# Editing a nanobody against a YopX family protein

The starting design is a 114-residue nanobody set against a YopX family protein from Bacillales, whose sequence here may represent a single domain. Every structure and binding outcome below is computed, not measured.

Target sequence: MLTQYTGLKDKYGVEIYESDIALDPNKNIKGVICYDCHQARYKFVPLSLYHSNAGDGGWSGFELNVNRRLPEVIGNIYQNPDLLEEAR

Starting nanobody: QVQLVESGGGLVQVGGSLRLSCVVSGSIPSIFGIGWYRQAPGKRREMVADIYRSGVTDYAGSVKGRFTISRDNAKKTSYLQMNNVKPEDTGVYYCRLFGRSDYWGQGTQVTVSS

Structure prediction before any mutation:
Amino acid sequence: MLTQYTGLKDKYGVEIYESDIALDPNKNIKGVICYDCHQARYKFVPLSLYHSNAGDGGWSGFELNVNRRLPEVIGNIYQNPDLLEEAR
Amino acid sequence: QVQLVESGGGLVQVGGSLRLSCVVSGSIPSIFGIGWYRQAPGKRREMVADIYRSGVTDYAGSVKGRFTISRDNAKKTSYLQMNNVKPEDTGVYYCRLFGRSDYWGQGTQVTVSS
């Protein structure tokens, strides 16, 4: 399975890839790293928005950039599908 | 080589408490966190609790309010505090070190008796 490297690392030095599941350190929420084809950028997409996406290549979420606290990688959707569940 | 060794399992009465430990040794790769999983006879292994590098925790609904995961980075050890145990908590408890690859311990048996 090939996923795209975003060019960014989280604060622990872990490379952030498309389809990674990550944790927002400020709000303790999980999201998926998605590439937004309409805006040509990687985003942290909270799980609720990830699950409700229309499938048109656009994503609601927060742009990944070095000027914001980057989310902490905690898995990816292929190895850790259980992390996509909102309640466990 | 990474090695995970669980300890602290045993017999505990319903409503009682038990503390499990997981010591991590060896060369530790890039990891996302450490967790506890359990497997009862005839059931699949299920997540119990995870603790991430930031210290944020996540719990299975069946153990929320009763179990607490923690870690001591200096000792490279994770703890699972099990309070108010129930018969359904019986099983083998596994420590998991997770990242781009997973590492598992050998497990420790917890048996809840009346």

Numbering runs sequentially along each chain, without an antibody numbering scheme.

In the starting model, Phe32 of the binder's CDR1 loop rests on a target strand at Val73, Ile74 and Gly75. From CDR2, Tyr52 meets target Ile74, Arg53 and Ser54 engage target Tyr12 and Glu72, and Val56 lies against target Leu23 and Asn28. Binder Asp50, Asp58 and framework residues Met47 and Gly61 gather around target Arg88. From CDR3, Arg100 reaches target Glu15, Asp20 and Gln79.

Each round edits the best design so far, the incumbent, and is compared with it.

## Round 1: Tyr52Met and Arg100Ser

The binder with Tyr52Met and Arg100Ser is predicted to underperform the incumbent badly. Tyr52 lays its ring against target Ile74. Arg100 forms a salt bridge with target Asp20 and hydrogen-bonds to the backbone of target Glu15, while its own backbone bonds to target Gln79. The variant has no reliable placement, so explanations are inferences: methionine lacks the ring, and serine lacks both charge and reach.

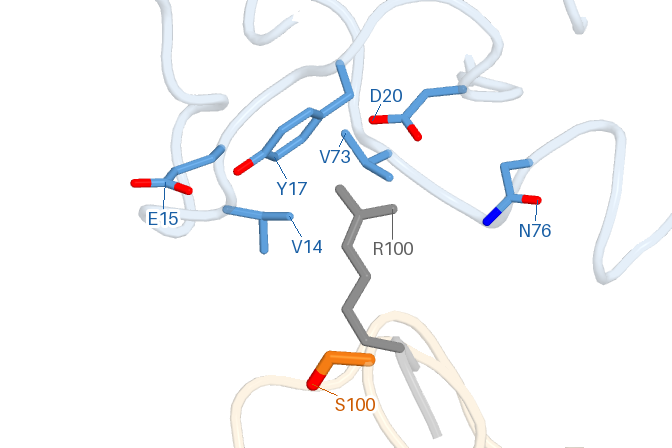
Arg100Ser overlaid on the earlier pose near target Glu15 and Asp20, with the old side chain gray, the new one orange and target residues blue. Throughout, dashed lines are the polar contacts of just the one model drawn; the description keeps to bonds found in a majority of the models.

## Round 2: Arg53Met and Val56Gln

In our computational screen, Arg53Met with Val56Gln is predicted to weaken binding sharply. Arg53 leans on target Tyr12 and bonds through its backbone to target Glu72. Methionine removes a polar tip there, while glutamine adds one beside greasy target Leu23. Either might explain why no dependable pose emerges.

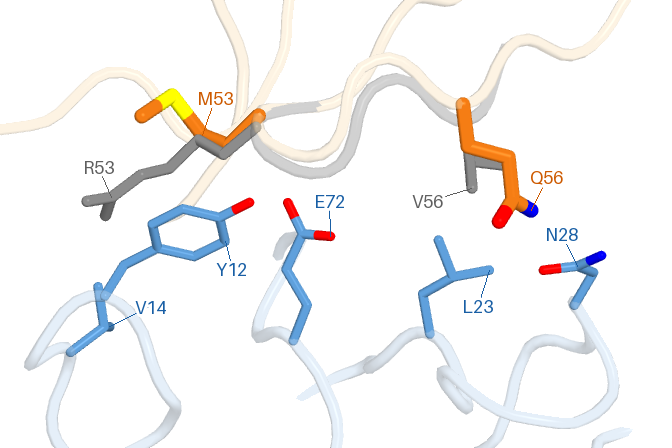
Arg53Met and Val56Gln with target Tyr12, Leu23, Asn28 and Glu72.

## Round 3: Arg53Ile and Arg100Phe

The Arg53Ile and Arg100Phe variant shows much poorer predicted binding, with its position unresolved. Both arginines become hydrophobic, and phenylalanine cannot pair with target Asp20.

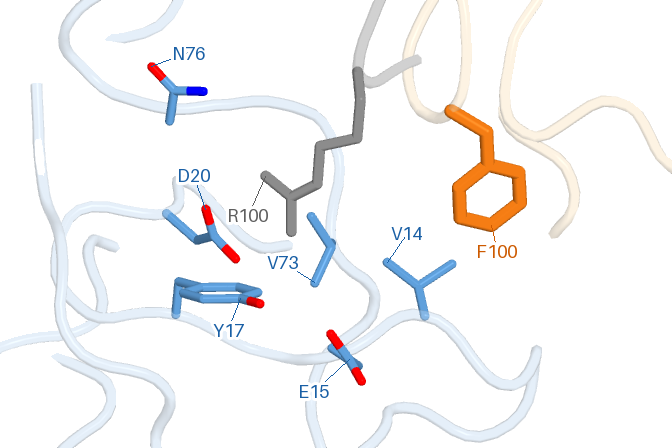
Arg100Phe overlaid on the earlier pose near target Glu15 and Asp20.

## Round 4: Phe32His and Tyr52Val

The binder with Phe32His and Tyr52Val falls far behind the incumbent in prediction and docks uncertainly. Both original rings touch target Ile74. Histidine is more polar and valine much shorter, so this hydrophobic patch probably loses cover.

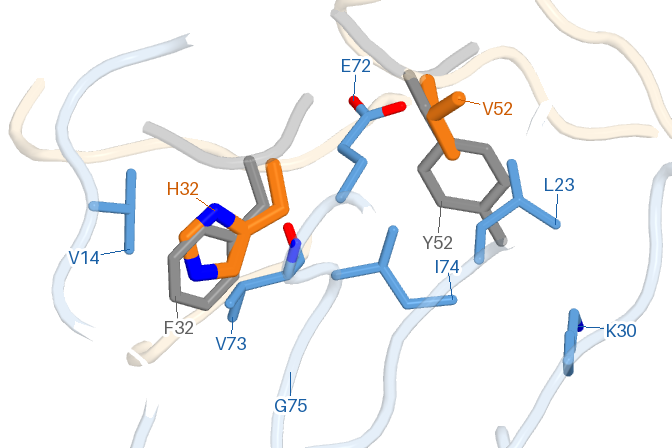
Phe32His and Tyr52Val with target Val73, Ile74 and Gly75.

## Round 5: Phe32Leu and Tyr52Asn

Phe32Leu with Tyr52Asn is predicted to weaken binding greatly, leaving no trustworthy pose. Leucine stays hydrophobic but lacks a flat face for the target strand, and asparagine is a small, polar partner for target Ile74.

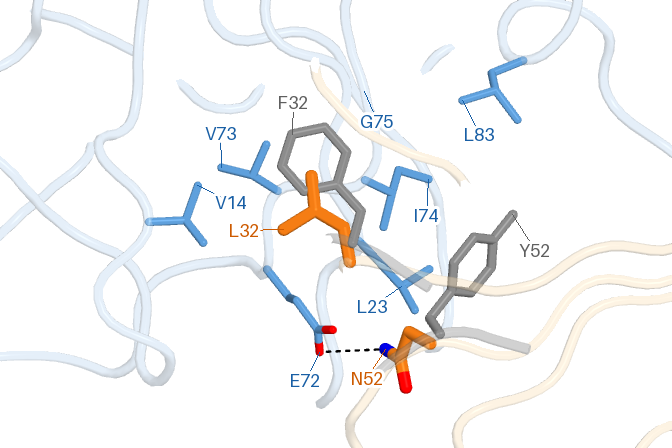
Phe32Leu and Tyr52Asn with target Val73, Ile74 and Gly75.

## Round 6: Asp50Trp and Arg96Leu

The Asp50Trp and Arg96Leu variant shows better predicted binding and becomes the incumbent. Asp50 gives up its salt bridge with target Arg88, and Trp50 settles against target Leu83, a helix residue. In CDR3, Arg96 only grazes target Asn80, and Leu96 makes no lasting contact. Binder Met47 also loses target Arg88, and the Ser54 backbone loses its bond to target Tyr12.

Burying a large ring against leucine may be worth more than an ion pair with the target's last, probably mobile, residue. The edits arrive together, however, so Leu96 may contribute too.

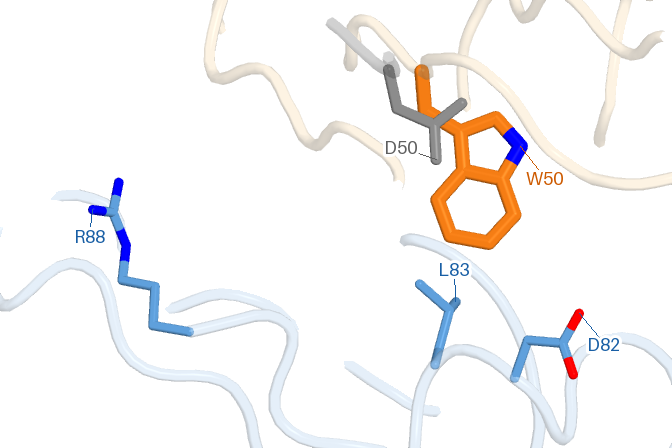
Asp50Trp with target Asp82, Leu83 and Arg88.

## Round 7: Arg53Gln and Ser101Thr

The binder with Arg53Gln and Ser101Thr is predicted to outbind the incumbent, and both edits carry forward. Gln53 still leans on target Tyr12 and keeps the backbone bond to target Glu72, but drops a hydrogen bond that Arg53 makes to the Tyr12 backbone in the round 6 design. Neither serine nor threonine at CDR3 position 101 steadily touches the target, though neighboring Arg100 now rests against target Tyr17. That contact may help, but it does not reveal which edit is responsible.

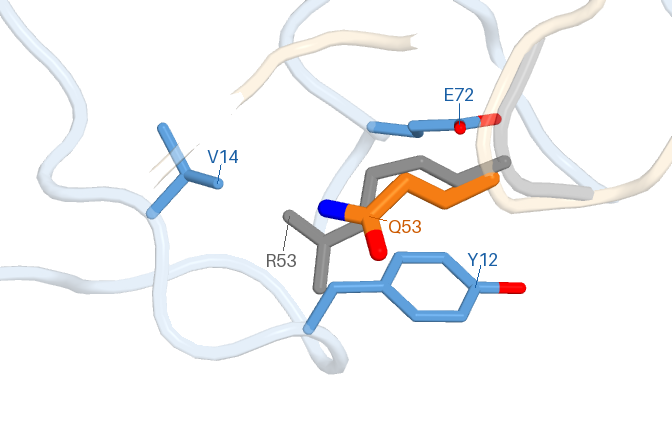
Arg53Gln with target Tyr12, Val14 and Glu72.

## Round 8: Phe32Arg and Arg100Glu

Our screen predicts that Phe32Arg with Arg100Glu weakens binding severely, and finds no settled pose. Arginine brings charge to the nonpolar patch Phe32 covers, which now includes target Val14. Glutamate would likely repel target Asp20.

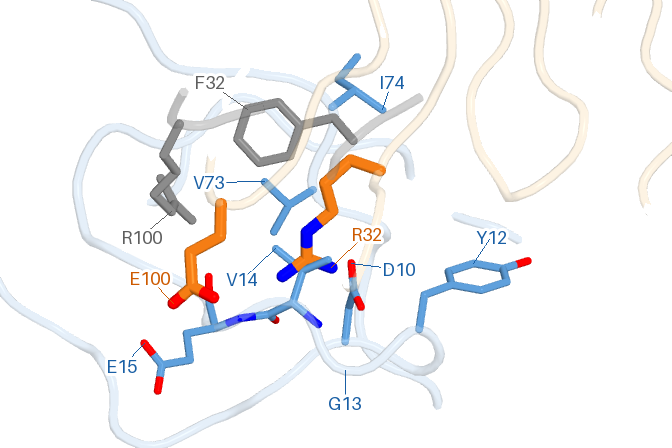
Phe32Arg and Arg100Glu overlaid on the earlier pose near target Val14, Glu15 and Ile74.

## Round 9: Tyr52Glu and Arg100Tyr

The Tyr52Glu and Arg100Tyr variant shows far poorer predicted binding and no clear docking. Glutamate is ill suited to burial against target Ile74. Tyrosine could conceivably lie against target Tyr17, but cannot replace the salt bridge.

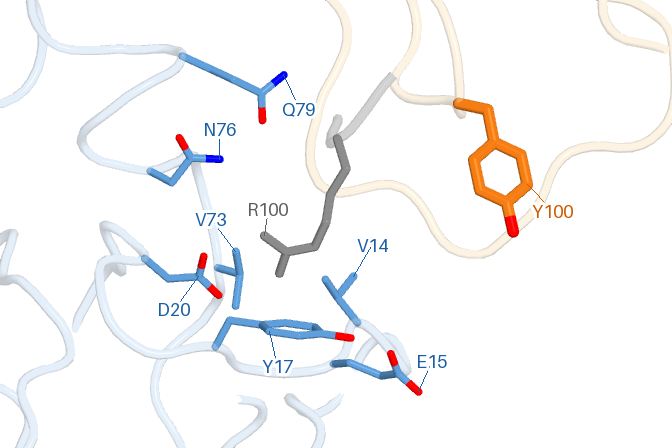
Arg100Tyr overlaid on the earlier pose near target Tyr17 and Asp20.

## Round 10: Asp58Asn and Arg100Lys

The binder with Asp58Asn and Arg100Lys is expected to underperform the incumbent by a wide margin, and its placement is uncertain. Asp58 pairs with target Lys30 but sits near like-charged target Glu86, so asparagine removes both attraction and repulsion. Lysine keeps the positive charge but may not bridge target Asp20 and the Glu15 backbone as arginine's broad tip does.

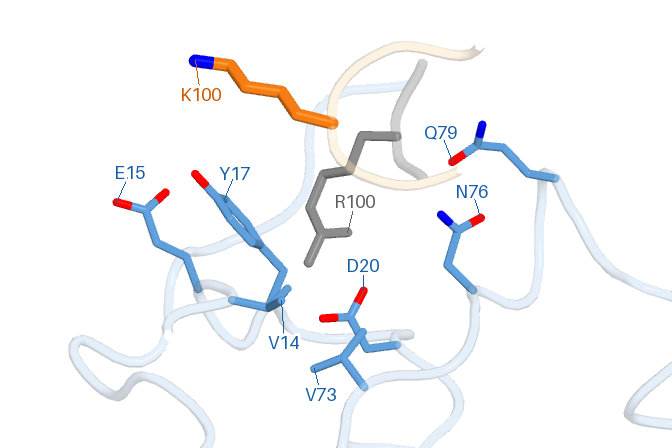
Arg100Lys overlaid on the earlier pose near target Glu15 and Asp20.

## Round 11: Ser30Val and Ser54Tyr

Ser30Val with Ser54Tyr is predicted to weaken binding drastically, without a credible pose. Ser30, in CDR1, merely brushes target Val14. Ser54 hydrogen-bonds to target Glu72 through both backbone and side chain, a close arrangement that bulky tyrosine may disrupt.

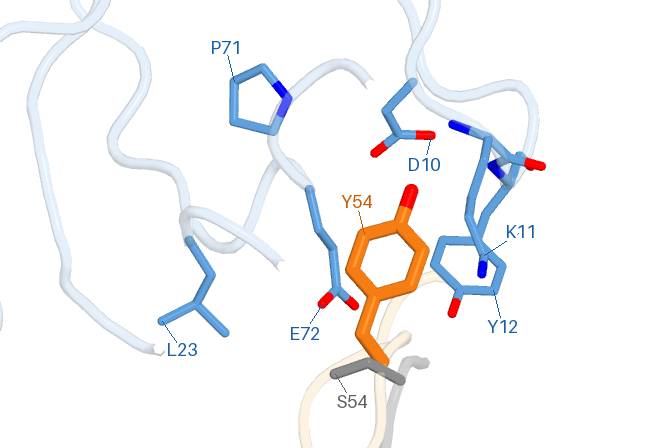
Ser54Tyr overlaid on the earlier pose near target Tyr12 and Glu72.

## Round 12: Tyr52Phe and Val56Ser

The Tyr52Phe and Val56Ser variant shows much poorer modelled binding and cannot be placed reliably. Serine offers target Leu23 less hydrophobic surface than valine. Phenylalanine removes only a hydroxyl, so the contacts suggest no obvious cost at position 52.

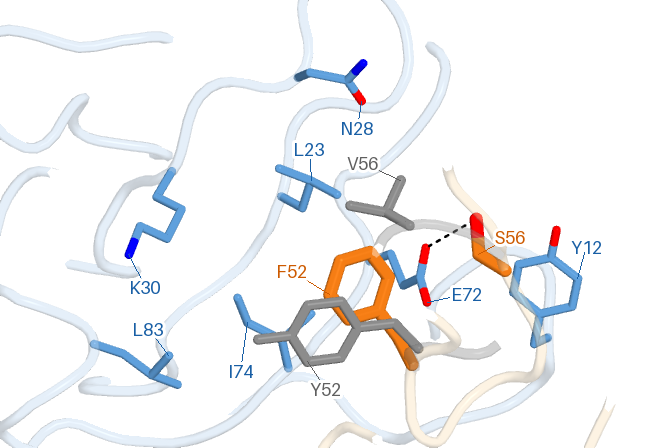
Tyr52Phe and Val56Ser with target Leu23 and Ile74.

## Round 13: Gln53Arg and Arg100Gly

The binder with Gln53Arg and Arg100Gly trails far behind the incumbent in prediction, with no stable pose. Arginine at 53 is compatible with docking in earlier designs, so suspicion falls on glycine, which removes the whole side chain facing target Glu15, Tyr17 and Asp20.

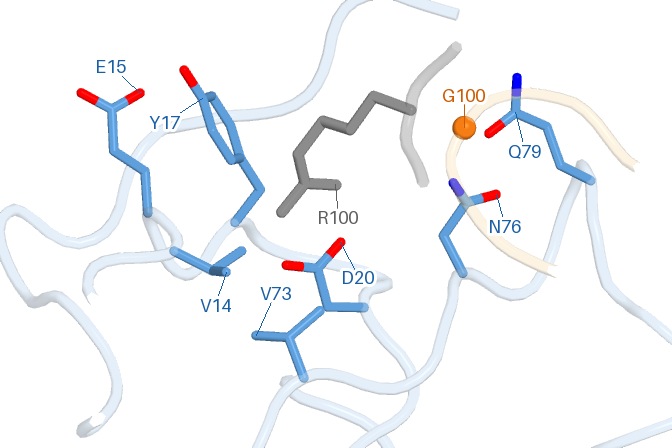
Arg100Gly with target Glu15, Tyr17 and Asp20.

## Round 14: Ile31Tyr and Ser54Lys

In the screen, Ile31Tyr with Ser54Lys is predicted to weaken binding markedly, and docking is ambiguous. Ile31, in CDR1, only skims target Val14. Lysine complements the charge of target Glu72 but, like tyrosine, may be too large to replace serine.

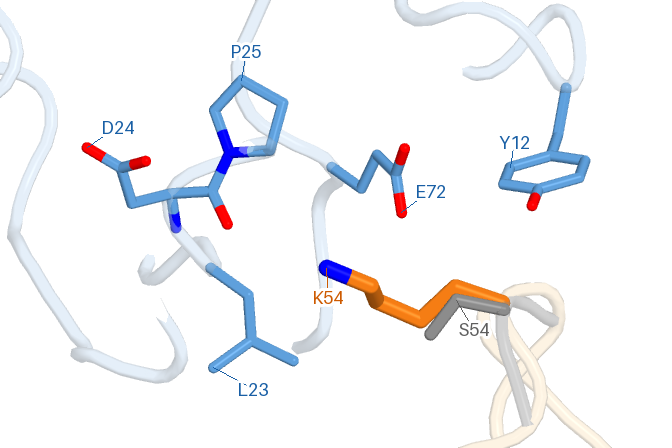
Ser54Lys with target Tyr12 and Glu72.

## Round 15: Asp58Glu and Arg100Ser

The Asp58Glu and Arg100Ser variant shows far poorer predicted binding and no convincing placement. Glutamate keeps the charge that suits target Lys30, though it might reach closer to target Glu86. Losing Arg100's salt bridge could suffice to explain the result.

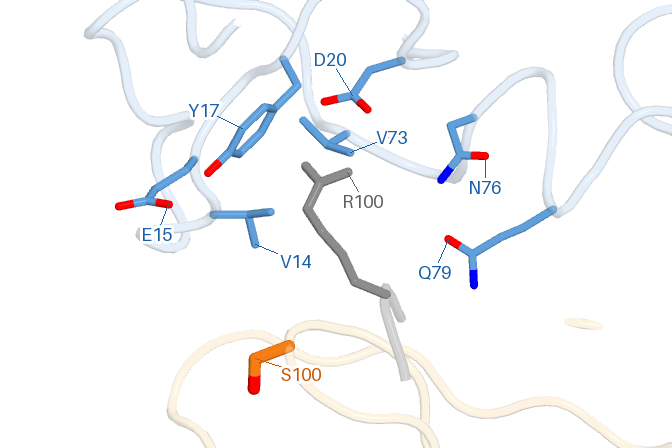
Arg100Ser overlaid on the earlier pose near target Glu15, Tyr17 and Asp20.

## Round 16: Gly99Ser and Arg100Tyr

The binder with Gly99Ser and Arg100Tyr is predicted to underperform the incumbent heavily, its pose undetermined. Both original residues bond to target Gln79 through their backbones. Replacing flexible glycine may reshape this stretch of CDR3, while tyrosine again forfeits the charge.

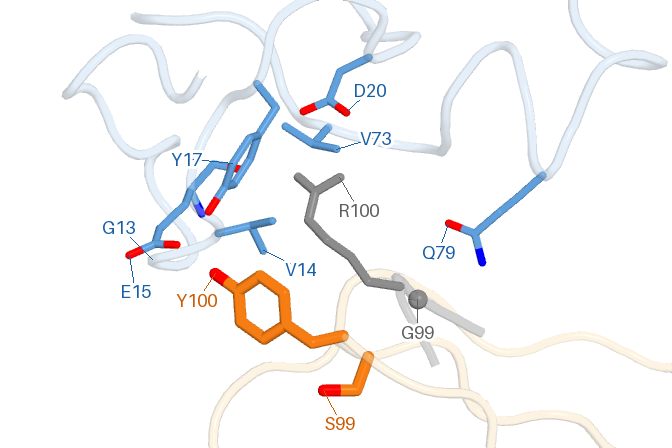
Gly99Ser and Arg100Tyr overlaid on the earlier pose near target Asp20 and Gln79.

## Round 17: Phe32Val and Tyr52Phe

Phe32Val with Tyr52Phe is predicted to weaken binding steeply, yielding no firm pose. A ring remains available for target Ile74, but valine is probably too small to span the patch from target Val14 to Gly75.

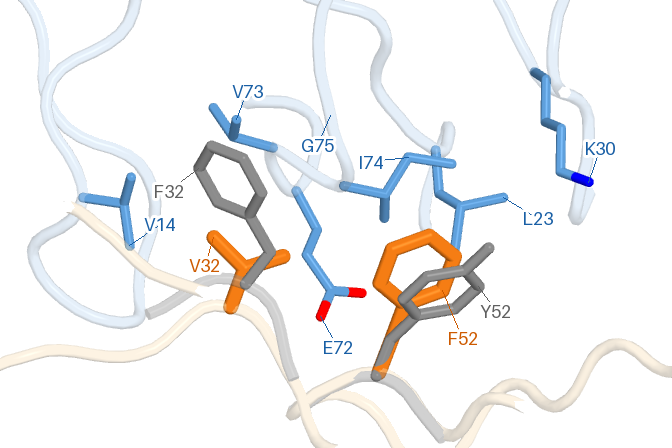
Phe32Val and Tyr52Phe overlaid on the earlier pose near target Val14, Val73 and Ile74.

## Round 18: Tyr52Phe and Arg100His

The Tyr52Phe and Arg100His variant shows much poorer computed binding and uncertain docking. Histidine is shorter than arginine and mostly neutral, likely a poor partner for target Asp20. Tyr52Phe always accompanies another disruptive-looking edit, so the hydroxyl's value remains unknown.

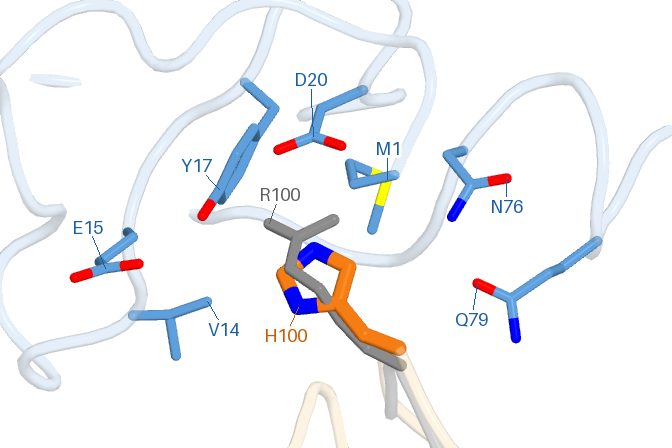
Arg100His with target Glu15, Tyr17 and Asp20.

## Round 19: Tyr52Arg and Arg100Ser

The binder with Tyr52Arg and Arg100Ser is predicted to fall far short of the incumbent, with no dependable placement. Arginine at 52 would face hydrophobic target Ile74, and serine probably leaves target Asp20 unpaired.

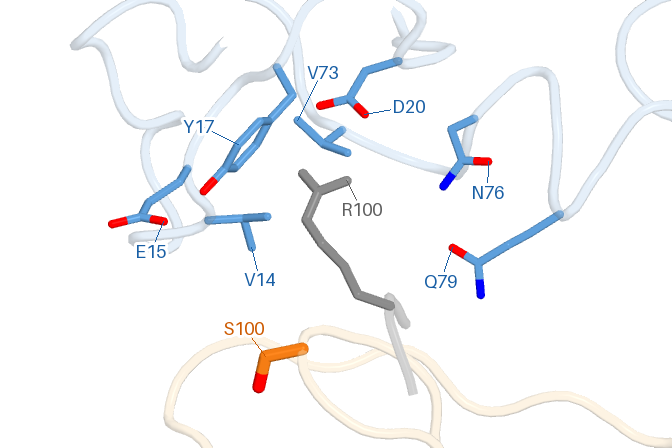
Arg100Ser overlaid on the earlier pose near target Asp20 and Gln79.

## The resulting design

The best design is the round 7 incumbent, carrying Asp50Trp, Arg53Gln, Arg96Leu and Ser101Thr. It is predicted to bind far better than the start, though confidence in its modelled interface is only moderate.

Final nanobody: QVQLVESGGGLVQVGGSLRLSCVVSGSIPSIFGIGWYRQAPGKRREMVAWIYQSGVTDYAGSVKGRFTISRDNAKKTSYLQMNNVKPEDTGVYYCLLFGRTDYWGQGTQVTVSS

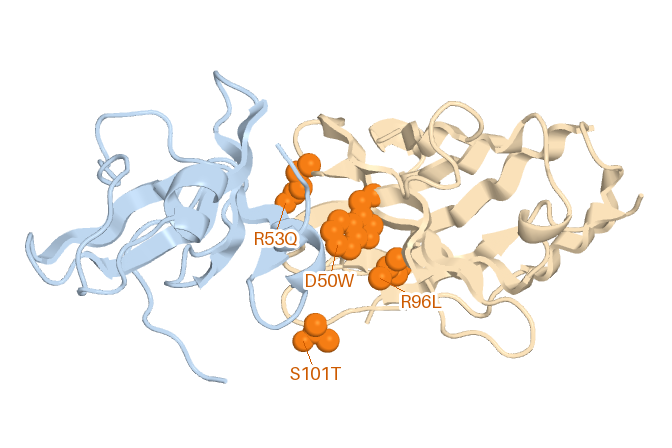
The final complex, with the target pale blue, the binder pale orange and the side chains that differ from the start as orange spheres.

## What this target wants

The predictions favor a hydrophobic center, with aromatic binder residues Phe32 and Tyr52 over the target strand around Ile74, Trp50 against target Leu83, and compact Val56 against target Leu23.

Around it, they favor precise polar contacts: Arg100 reaching target Asp20 and the Glu15 backbone, Gly99 bonding to target Gln79, small Ser54 at target Glu72, and Asp58 at target Lys30. Neutral, polar Gln53 suits target Tyr12, and the salt bridge from position 50 to target Arg88 appears dispensable.

They disfavor replacing Arg100, even with lysine, putting smaller or charged side chains at binder positions 32 and 52, enlarging Ser54, and making Val56 polar. Because every round changes two residues, these preferences are inferred from recurring patterns rather than isolated effects.